# Side-chain swaps in a nanobody against a Nocardia Mce-associated membrane protein

The target was an Mce-associated membrane protein from Nocardia huaxiensis, possibly a single domain of it: MAHADIGTGSAGFGQNDEQRAESIASDYAVGAATVDYRDFDSWQQRLKANTTPQLAAEFDGSAAQLREIIVPLRWVSTASLLAAKVISSSNGVYQVDVFIDSTATTTQSPSPVRTTITYKLTVDRNQGWKISDVSGNQF

The starting binder was a nanobody of 116 residues: QVQLQESGGGLVQAGGSLRLSCVASGRISGNNIMVWFRQAPGKERKFVAAIYLGDPNYAESVKGRFTISRDNAKNTVHLQMNSLKPEDTAVYYCHSMDRVRFRVYWGKGTQVTVSS

Predicted structure:
């Protein structure tokens, strides 16, 4: 039986939860921004990964329209994490900004287009640490 | 939320030209992918053209005849359609897809009819 002696590191517990929220949000954003038209189904699963049932259903509801855009464009994009930061939290709900460096190519514009994408993610500890909202600003 | 309004459709003779416009209301990033689709009677909706960050893409059937362009300052996308053919007859729809949420918005469409 492992029984850890609990010290006075309450700040460590709070920081650990923020780090967990940042890690969850970062993994989601990298996956969502990584697109390959040749494997649309895998990308659709990444959009739904670790999301609440409500958010997953929204992605499922738009999947046909997304495919109709992504596939004809032959969209391929990569994503690299630049930074992730909890901006605010309340009652186990974390607002996380994630900054992604992304390049994308399409069939008729083969030169990579590079941009920074900002994801604004809500991570909800009370719903099993799932992503409950996705939005963002684009530069 | 984003609302899209298409305009510029109408009746034109084969070989003629039309210029479609799509005006977006609400918050739309310049990084959104703007797409034109068309749907002929009894047919499936088909991709026509898209523009992302200034880079256009065209369906093979319209390449060389149609030009997509975007005016970010006016939240407007245009489709210049030249050398029109009867098979271009369709309702043309403007769509918007953002890079982050991947939500797709679309308008009510504008009718293009090309007579022989």
């Amino acid at each position: 039986m492992a029984h850890a002696d609990i010290g006075t590191g309450s700040a460590g517990f709070g920081q650990n939860d923020e780090q967990r929220a940042e890690s969850i949000a970062s993994d989601y954003a990298v996956g969502a921004a990584t697109v390959d038209y040749r494997d649309f189904d895998s990308w659709q699963q990444r959009l739904k990964a670790n999301t609440t049932p409500q958010l997953a259903a929204e992605f499922d509801g738009s999947a046909a329209q997304l495919r109709e855009i992504i596939v004809p464009l032959r969209w391929v994009s990569t994503a690299s994490l630049l930074a992730a930061k909890v901006i605010s939290s309340s009652n186990g709900v974390y607002q996380v900004d994630v900054f992604i460096d992304s390049t994308a190519t399409t069939t008729q514009s083969p030169s990579p287009v590079r941009t920074t994408i900002t994801y604004k993610l809500t991570v909800d500890r009370n719903q099993g640490w799932k992503i409950s909202d996705v939005s963002g600003n684009q530069f | 939320q984003v609302q899209l309004q298409e305009s510029g459709g109408g009746l034109v003779q084969a070989g003629g030209s039309l210029r479609l416009s799509c005006v977006a209301s609400g918050r739309i990033s310049g990084n959104n992918i703007m797409v034109w689709f068309r749907q002929a009677p009894g047919k499936e909706r088909k991709f026509v053209a898209a523009i992302y960050l200034g880079d256009p893409n065209y369906a093979e059937s319209v390449k060389g005849r149609f030009t997509i362009s975007r005016d970010n300052a006016k939240n407007t996308v245009h489709l210049q359609m030249n050398s029109l053919k009867p098979e271009d007859t369709a309702v043309y729809y403007c769509h918007s897809m953002d890079r982050v949420r991947f939500r797709v918005y679309w308008g009510k469409g504008t009718q293009v009819t090309v007579s022989s």

The site combined helices bearing target W43, L47, E58 and Q65 to L73, strands bearing V113, I117 and Y119, and loops bearing W75, Q108 and Q138. The binder's CDR3 reached both helices and strands, CDR1 and CDR2 met mainly the loops, and framework residues covered the helical stretch around I69. Numbering is sequential along each chain rather than by an antibody scheme.

All structures and binding outcomes here were predicted, and none was measured. Each mutant was built on, and compared with, the best design so far, called the template.

## P56L and V104P

Binder P56 in CDR2 grazed target Q108, while V104 in CDR3 lay against Q65, L66 and I69. Following these swaps, the target was predicted to be bound worse than by the template. L56 remained peripheral, and P104 only brushed Q65. Lost hydrophobic packing or proline's backbone constraint could be responsible, although the swaps were not separated.

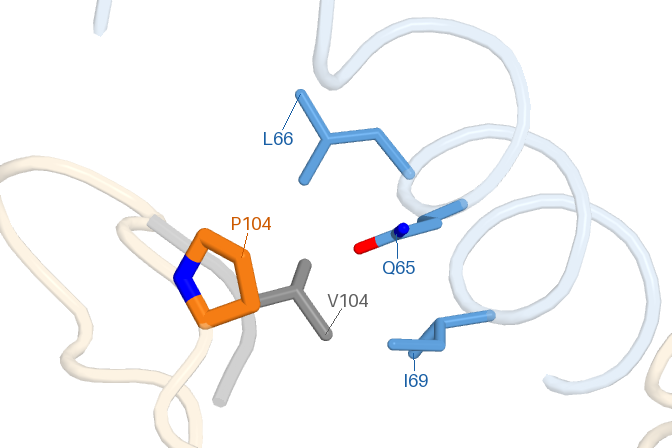
V104P beside target Q65, L66 and I69, with the old side chain gray, the new one orange and target residues blue. These views use one predicted model apiece and draw its polar contacts as dashes; a bond that most other predictions lack is treated as absent in the text.

## I33H and Y52G

Binder I33 in CDR1 and Y52 in CDR2 both rested on target W75. Together the swaps were expected to lower affinity greatly. The binder shifted, with H33 meeting target V113 and G52 skimming R114, and its framework lost contacts with E68 and I69. Removing hydrophobic cover from the tryptophan probably unseated it.

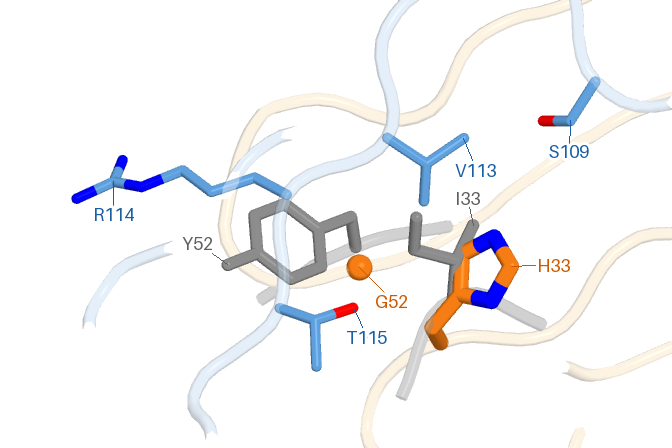
I33H and Y52G near target V113 and R114, with the old binder laid onto the new pose.

## V100I

Binder V100 in CDR3 contacted target Y119, S135, G136 and Q138. The V100I variant brought neither gain nor loss in predicted binding and was not kept. Isoleucine reached target I117 and N137 while leaving Q138, suggesting room for an extra methylene but little reward for it.

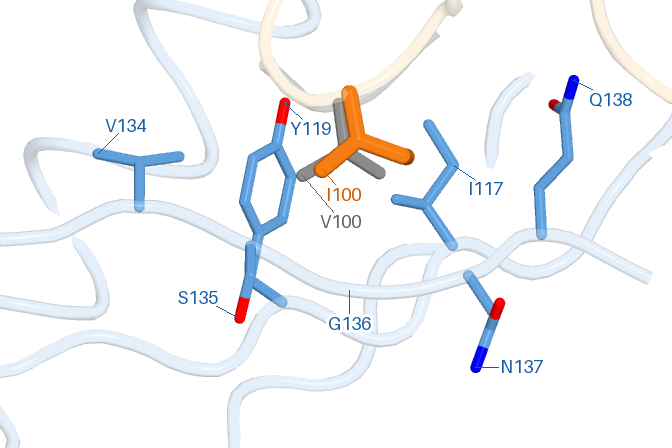
V100I among target I117, Y119 and V134 to Q138.

## Y58F

Binder Y58, beside the CDR2 loop, hydrogen-bonded to target Q108 through its backbone. With Y58F in place, computed binding stayed about level, and the template was retained. Phenylalanine kept the backbone bond, so the hydroxyl appeared dispensable.

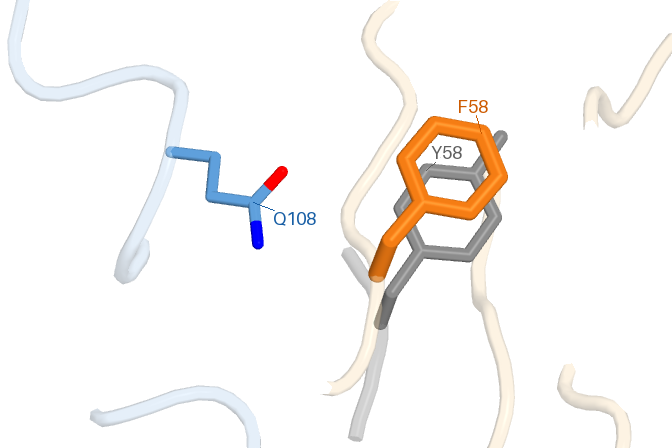
Y58F beside target Q108.

## Y58N and R99H

This mutant changed binder Y58, the partner of target Q108, along with R99 in CDR3, which lay on target W75 and I117 and hydrogen-bonded to S102. Following the swaps, predicted binding was weaker than the template's. N58 had no stable contact, and neighbouring N57 lost its hydrogen bonds to target T106 and Q108. H99 made only glancing contacts, perhaps being too short to replace arginine. Either swap could have caused the decline.

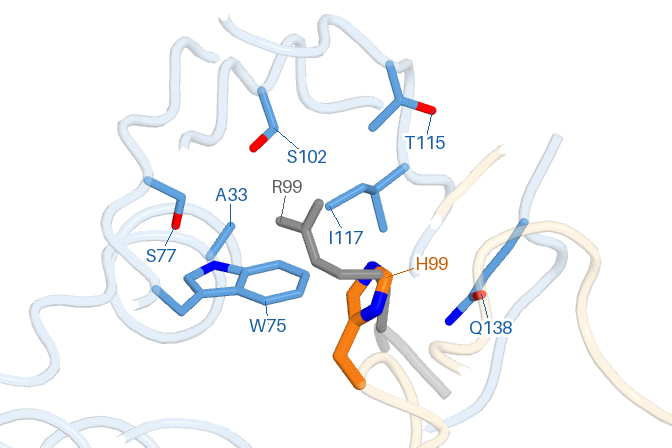
R99H near target W75, S102 and I117.

## R99K and R103E

Binder R99 engaged target W75, I117 and S102, and R103 in CDR3 formed a salt bridge with target E58. The paired swaps were expected to reduce affinity sharply. No reliable pose emerged, so new contacts could not be assigned. Glutamate would plausibly repel E58, and lysine lacks arginine's flat, hydrogen-bonding guanidinium group, but their shares of the loss were unknown.

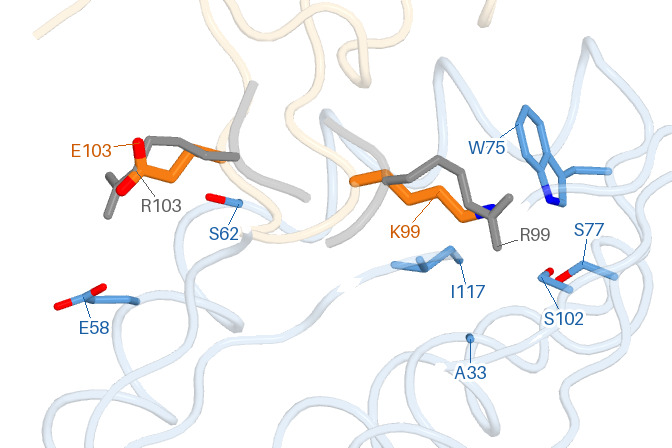
R99K and R103E with target residues including E58, W75, S102 and I117.

## V100M and R101W

Binder V100 sat by target Y119 and G136, while R101 touched V134 and formed a salt bridge with E58. This variant was predicted to bind far worse and was dropped. The pose moved: M100 stayed near target Y119, but W101 lay among target V35, W43, I70 and W75. Accommodating the indole may have displaced the binder, whose framework lost packing on E68 and P72.

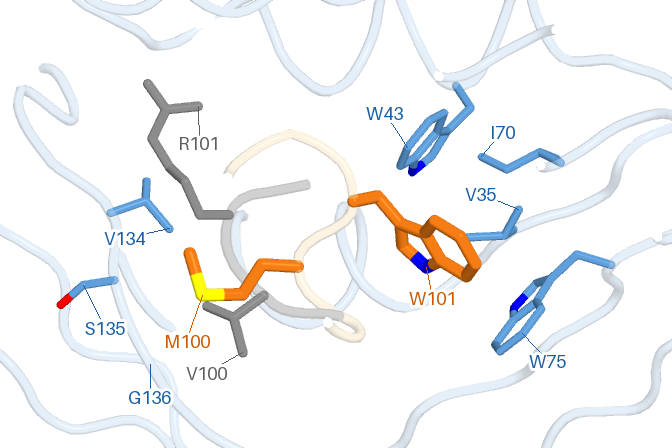
V100M and R101W among target V35, W43, I70, W75 and V134 to G136.

## L53Y and V104M

Binder L53 in CDR2 touched target V113, and V104 covered Q65, L66 and I69. With both swaps in place, modelled binding fell. Y53 left V113 and only grazed Q108, while M104 exchanged I69 for S62. Either larger side chain may have fitted poorly where a branched aliphatic one had sat.

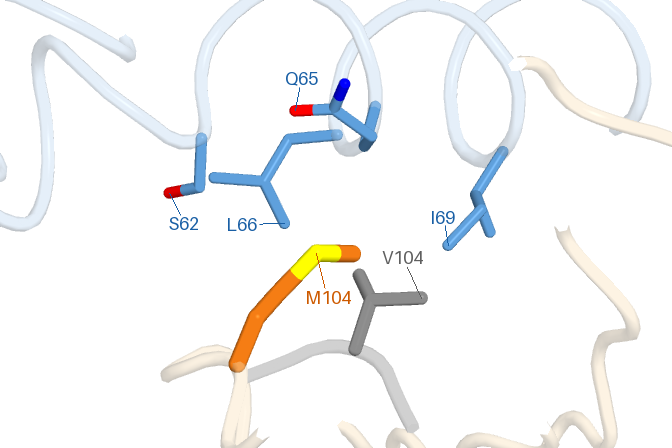
V104M beside target S62, Q65, L66 and I69.

## N32L

Binder N32 in CDR1 made only slight contact with target Q138. Following N32L, the target was predicted to be bound far worse than by the template. Leucine found no lasting partner, and binder S29 lost target Q138. So small a change at the interface hardly explained the outcome; asparagine may have supported the loop's shape.

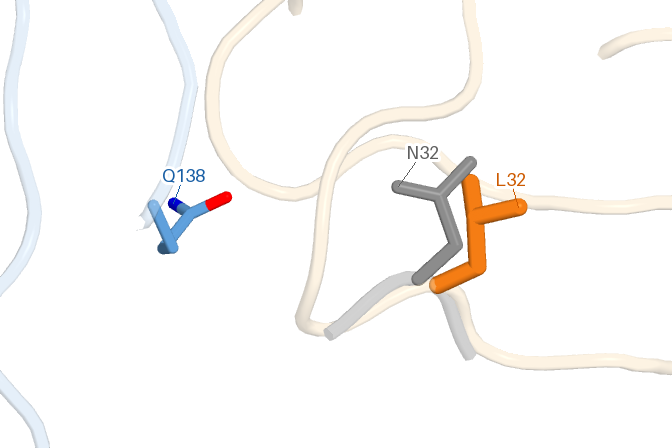
N32L near target Q138.

## N32R

The same binder asparagine, at the edge of target Q138, was next exchanged for arginine. N32R was expected to lower affinity. Arginine also made no steady contact, and S29 again left Q138. With both a hydrophobic and a charged replacement disfavoured, a structural role for asparagine remained plausible.

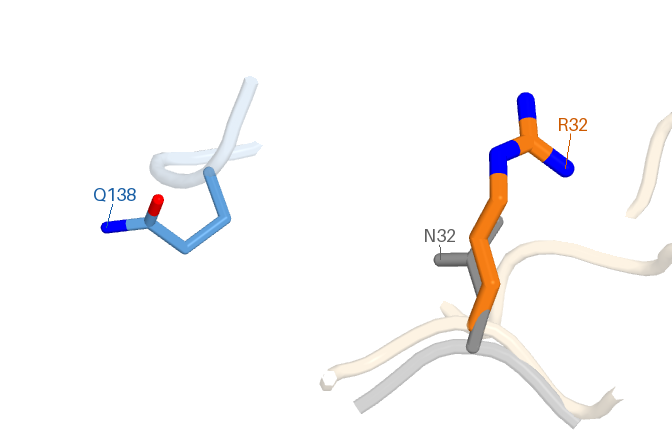
N32R near target Q138.

## S29A

Binder S29 in CDR1 rested against target Q138. The S29A variant was predicted to bind better and became the template. Alanine had no persistent contact, but binder I33 gained target L73, and F102 gained Y119 while leaving L66. Binder R101 gained target S135 and lost its salt bridge with E58. The benefit was presumably indirect, and showed that the serine's contact was expendable.

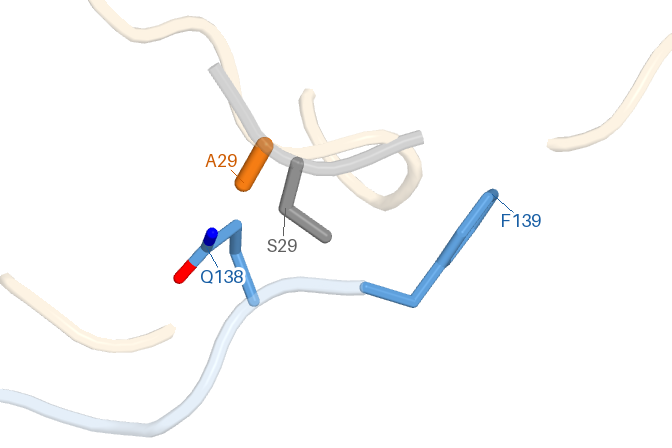
S29A near target Q138 and F139.

## F102L and R103K

Binder F102 in CDR3 occupied a hydrophobic pocket of target A32, W43, L47, F59, Y119 and V134, while R103 paired with E58. With these swaps in place, predicted binding rose, and the mutant became the template. L102 retained W43, L47 and F59 and gained a backbone hydrogen bond to target S62, while K103 preserved the salt bridge. Binder R99 and R101 gained bonds to the backbone of target A33 and G136, respectively. The smaller leucine may have let the loop settle, though neither swap was tested alone.

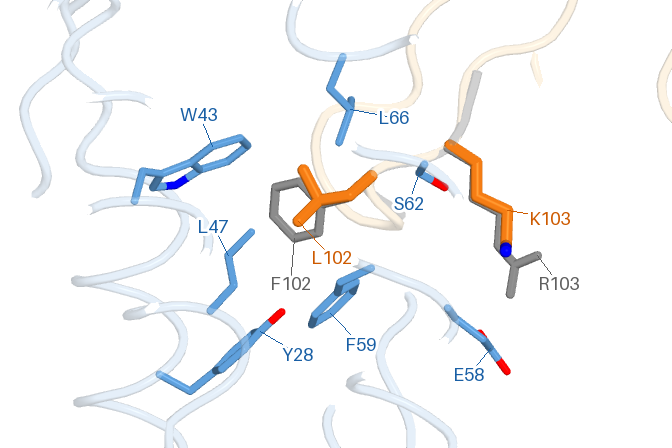
F102L and R103K with target residues including W43, L47, E58, F59 and S62.

## N32T and M97S

Binder N32 now lay against target Q138, and M97 in CDR3 covered L66, I69 and I70. Following the swaps, predicted binding was far weaker than the template's. T32 lost contact, and S97 only skimmed L66 and I69. A small polar residue probably left this hydrophobic patch poorly filled, but position 32 had already proved sensitive on its own.

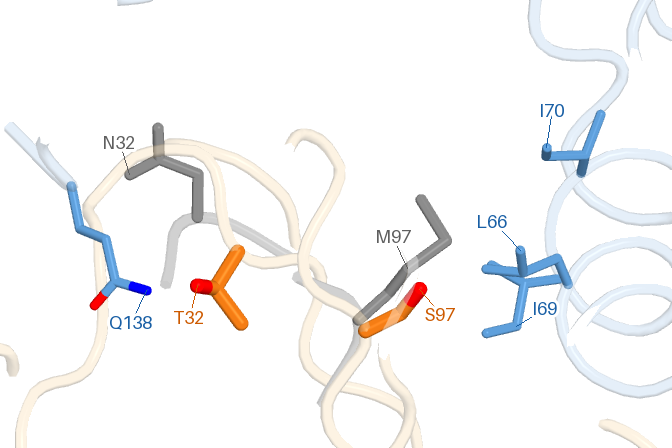
M97S and N32T with target L66, I69, I70 and Q138.

## R99G

Binder R99 lay on target W75 and I117 and hydrogen-bonded to S77, S102 and the backbone of A33. R99G was expected to lower affinity greatly. Glycine held none of these contacts, and its neighbours lost interactions with target G136 and N137. This lone swap suggested that arginine anchored CDR3 through both packing and polar bonds, although glycine's flexibility may also have mattered.

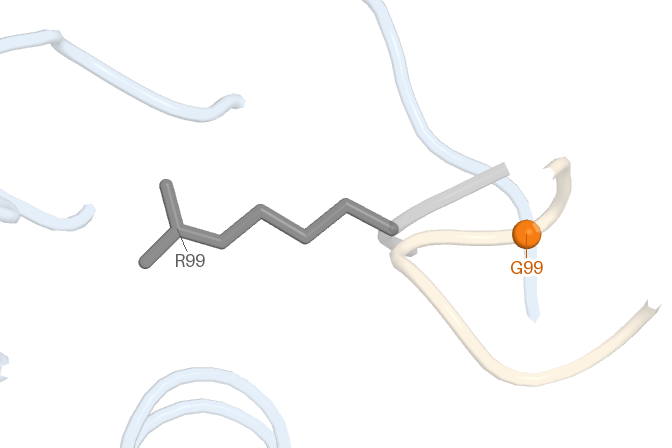
R99G with the old binder laid onto the new pose and no target residue close enough to be drawn.

## V104F

Binder V104 still sat on target Q65, L66 and I69. The V104F variant was predicted to bind far worse and was discarded. Phenylalanine kept those partners and added S62, yet binder contacts with target Q138 and the Q108 backbone disappeared. The ring may have wedged the surfaces apart. Together with the proline and methionine mutants, this suggested a position suited to valine's compact, branched shape.

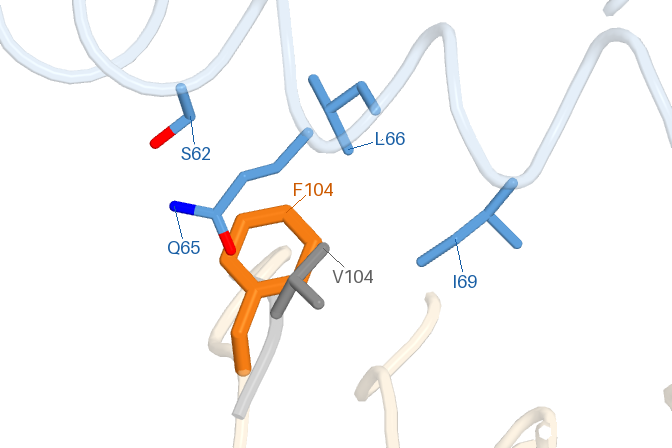
V104F against target S62, Q65, L66 and I69.

## G30D

Binder G30 in CDR1 had no stable contact with the target. With G30D in place, computed binding rose, and this mutant became the template. Aspartate only brushed target Q138 and F139, but binder R27 gained F139, and A29 gained N137 and F139. Some contacts were lost, including binder N32's with Q138 and L102's bond to S62. Replacing the flexible glycine may have favoured a loop shape that met the target's C-terminal end.

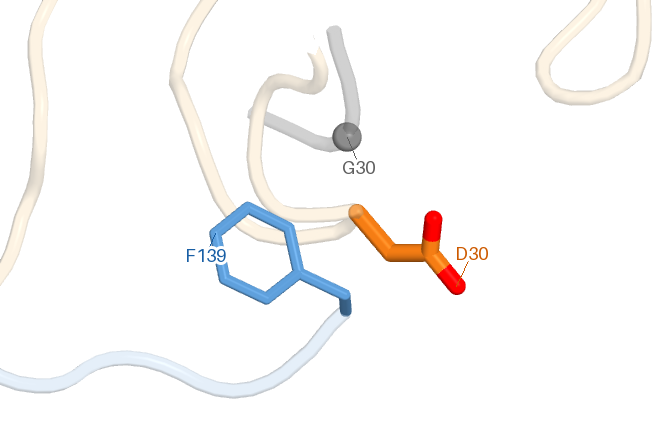
G30D near target F139.

## Y52R and L53I

Binder Y52 lay on target W75 and V113, and L53 on V113 and T115. Following these swaps, the target was predicted to be bound worse than by the template. R52 kept only V113 and I53 only T115, while CDR1 lost contacts with target N137 and F139. Losing aromatic packing on W75 was a plausible cause, as with Y52G, but neither tyrosine swap was isolated.

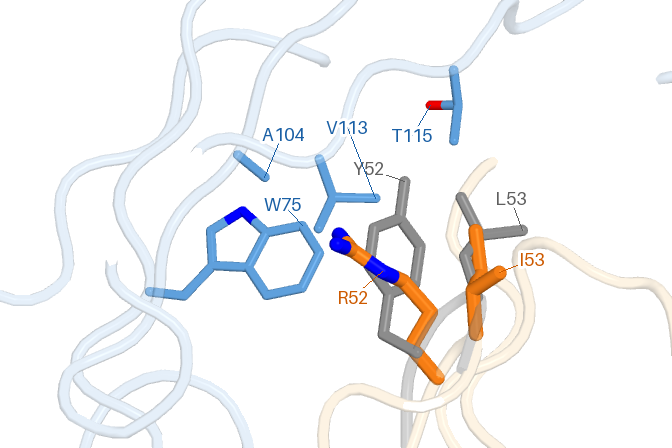
Y52R and L53I beside target W75, A104, V113 and T115.

## The final design and what the target favoured

The best design carried S29A, G30D, F102L and R103K: QVQLQESGGGLVQAGGSLRLSCVASGRIADNNIMVWFRQAPGKERKFVAAIYLGDPNYAESVKGRFTISRDNAKNTVHLQMNSLKPEDTAVYYCHSMDRVRLKVYWGKGTQVTVSS

It was predicted to bind far better than the starting nanobody, with a confidently modelled interface.

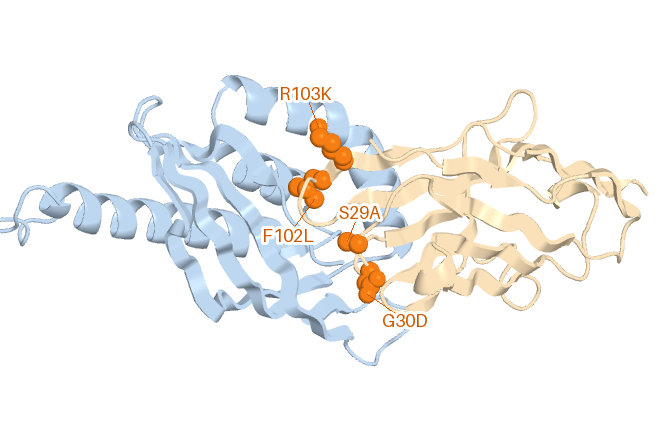
The final complex, with the target pale blue, the binder pale orange and side chains that differ from the start as orange spheres.

The predictions favoured an interface centred on CDR3. Arginine at binder position 99 packed on target W75 and I117 while bonding to S77 and S102. Methionine at 97 and valine at 104 covered the helix around target I69, and valine or isoleucine at 100 suited Y119. Leucine at 102 fitted the pocket of target W43, L47 and F59, in combination with lysine at 103, which kept a positive charge opposite E58.

Around this core, the models favoured hydrophobic I33 and aromatic Y52 on target W75, leucine at 53 against V113, and either tyrosine or phenylalanine at 58. Binder V35, F37 and F47, never varied, covered target I69 to L73. In CDR1, alanine at 29, aspartate at 30 and asparagine at 32 were preferred, possibly for loop shape.

The predictions argued most directly against removing the binder's R99 side chain, replacing N32 or placing a bulky ring at 104. Paired swaps also cautioned against uncovering target W75, putting serine at binder position 97 or tryptophan at 101, and setting an acidic residue opposite target E58.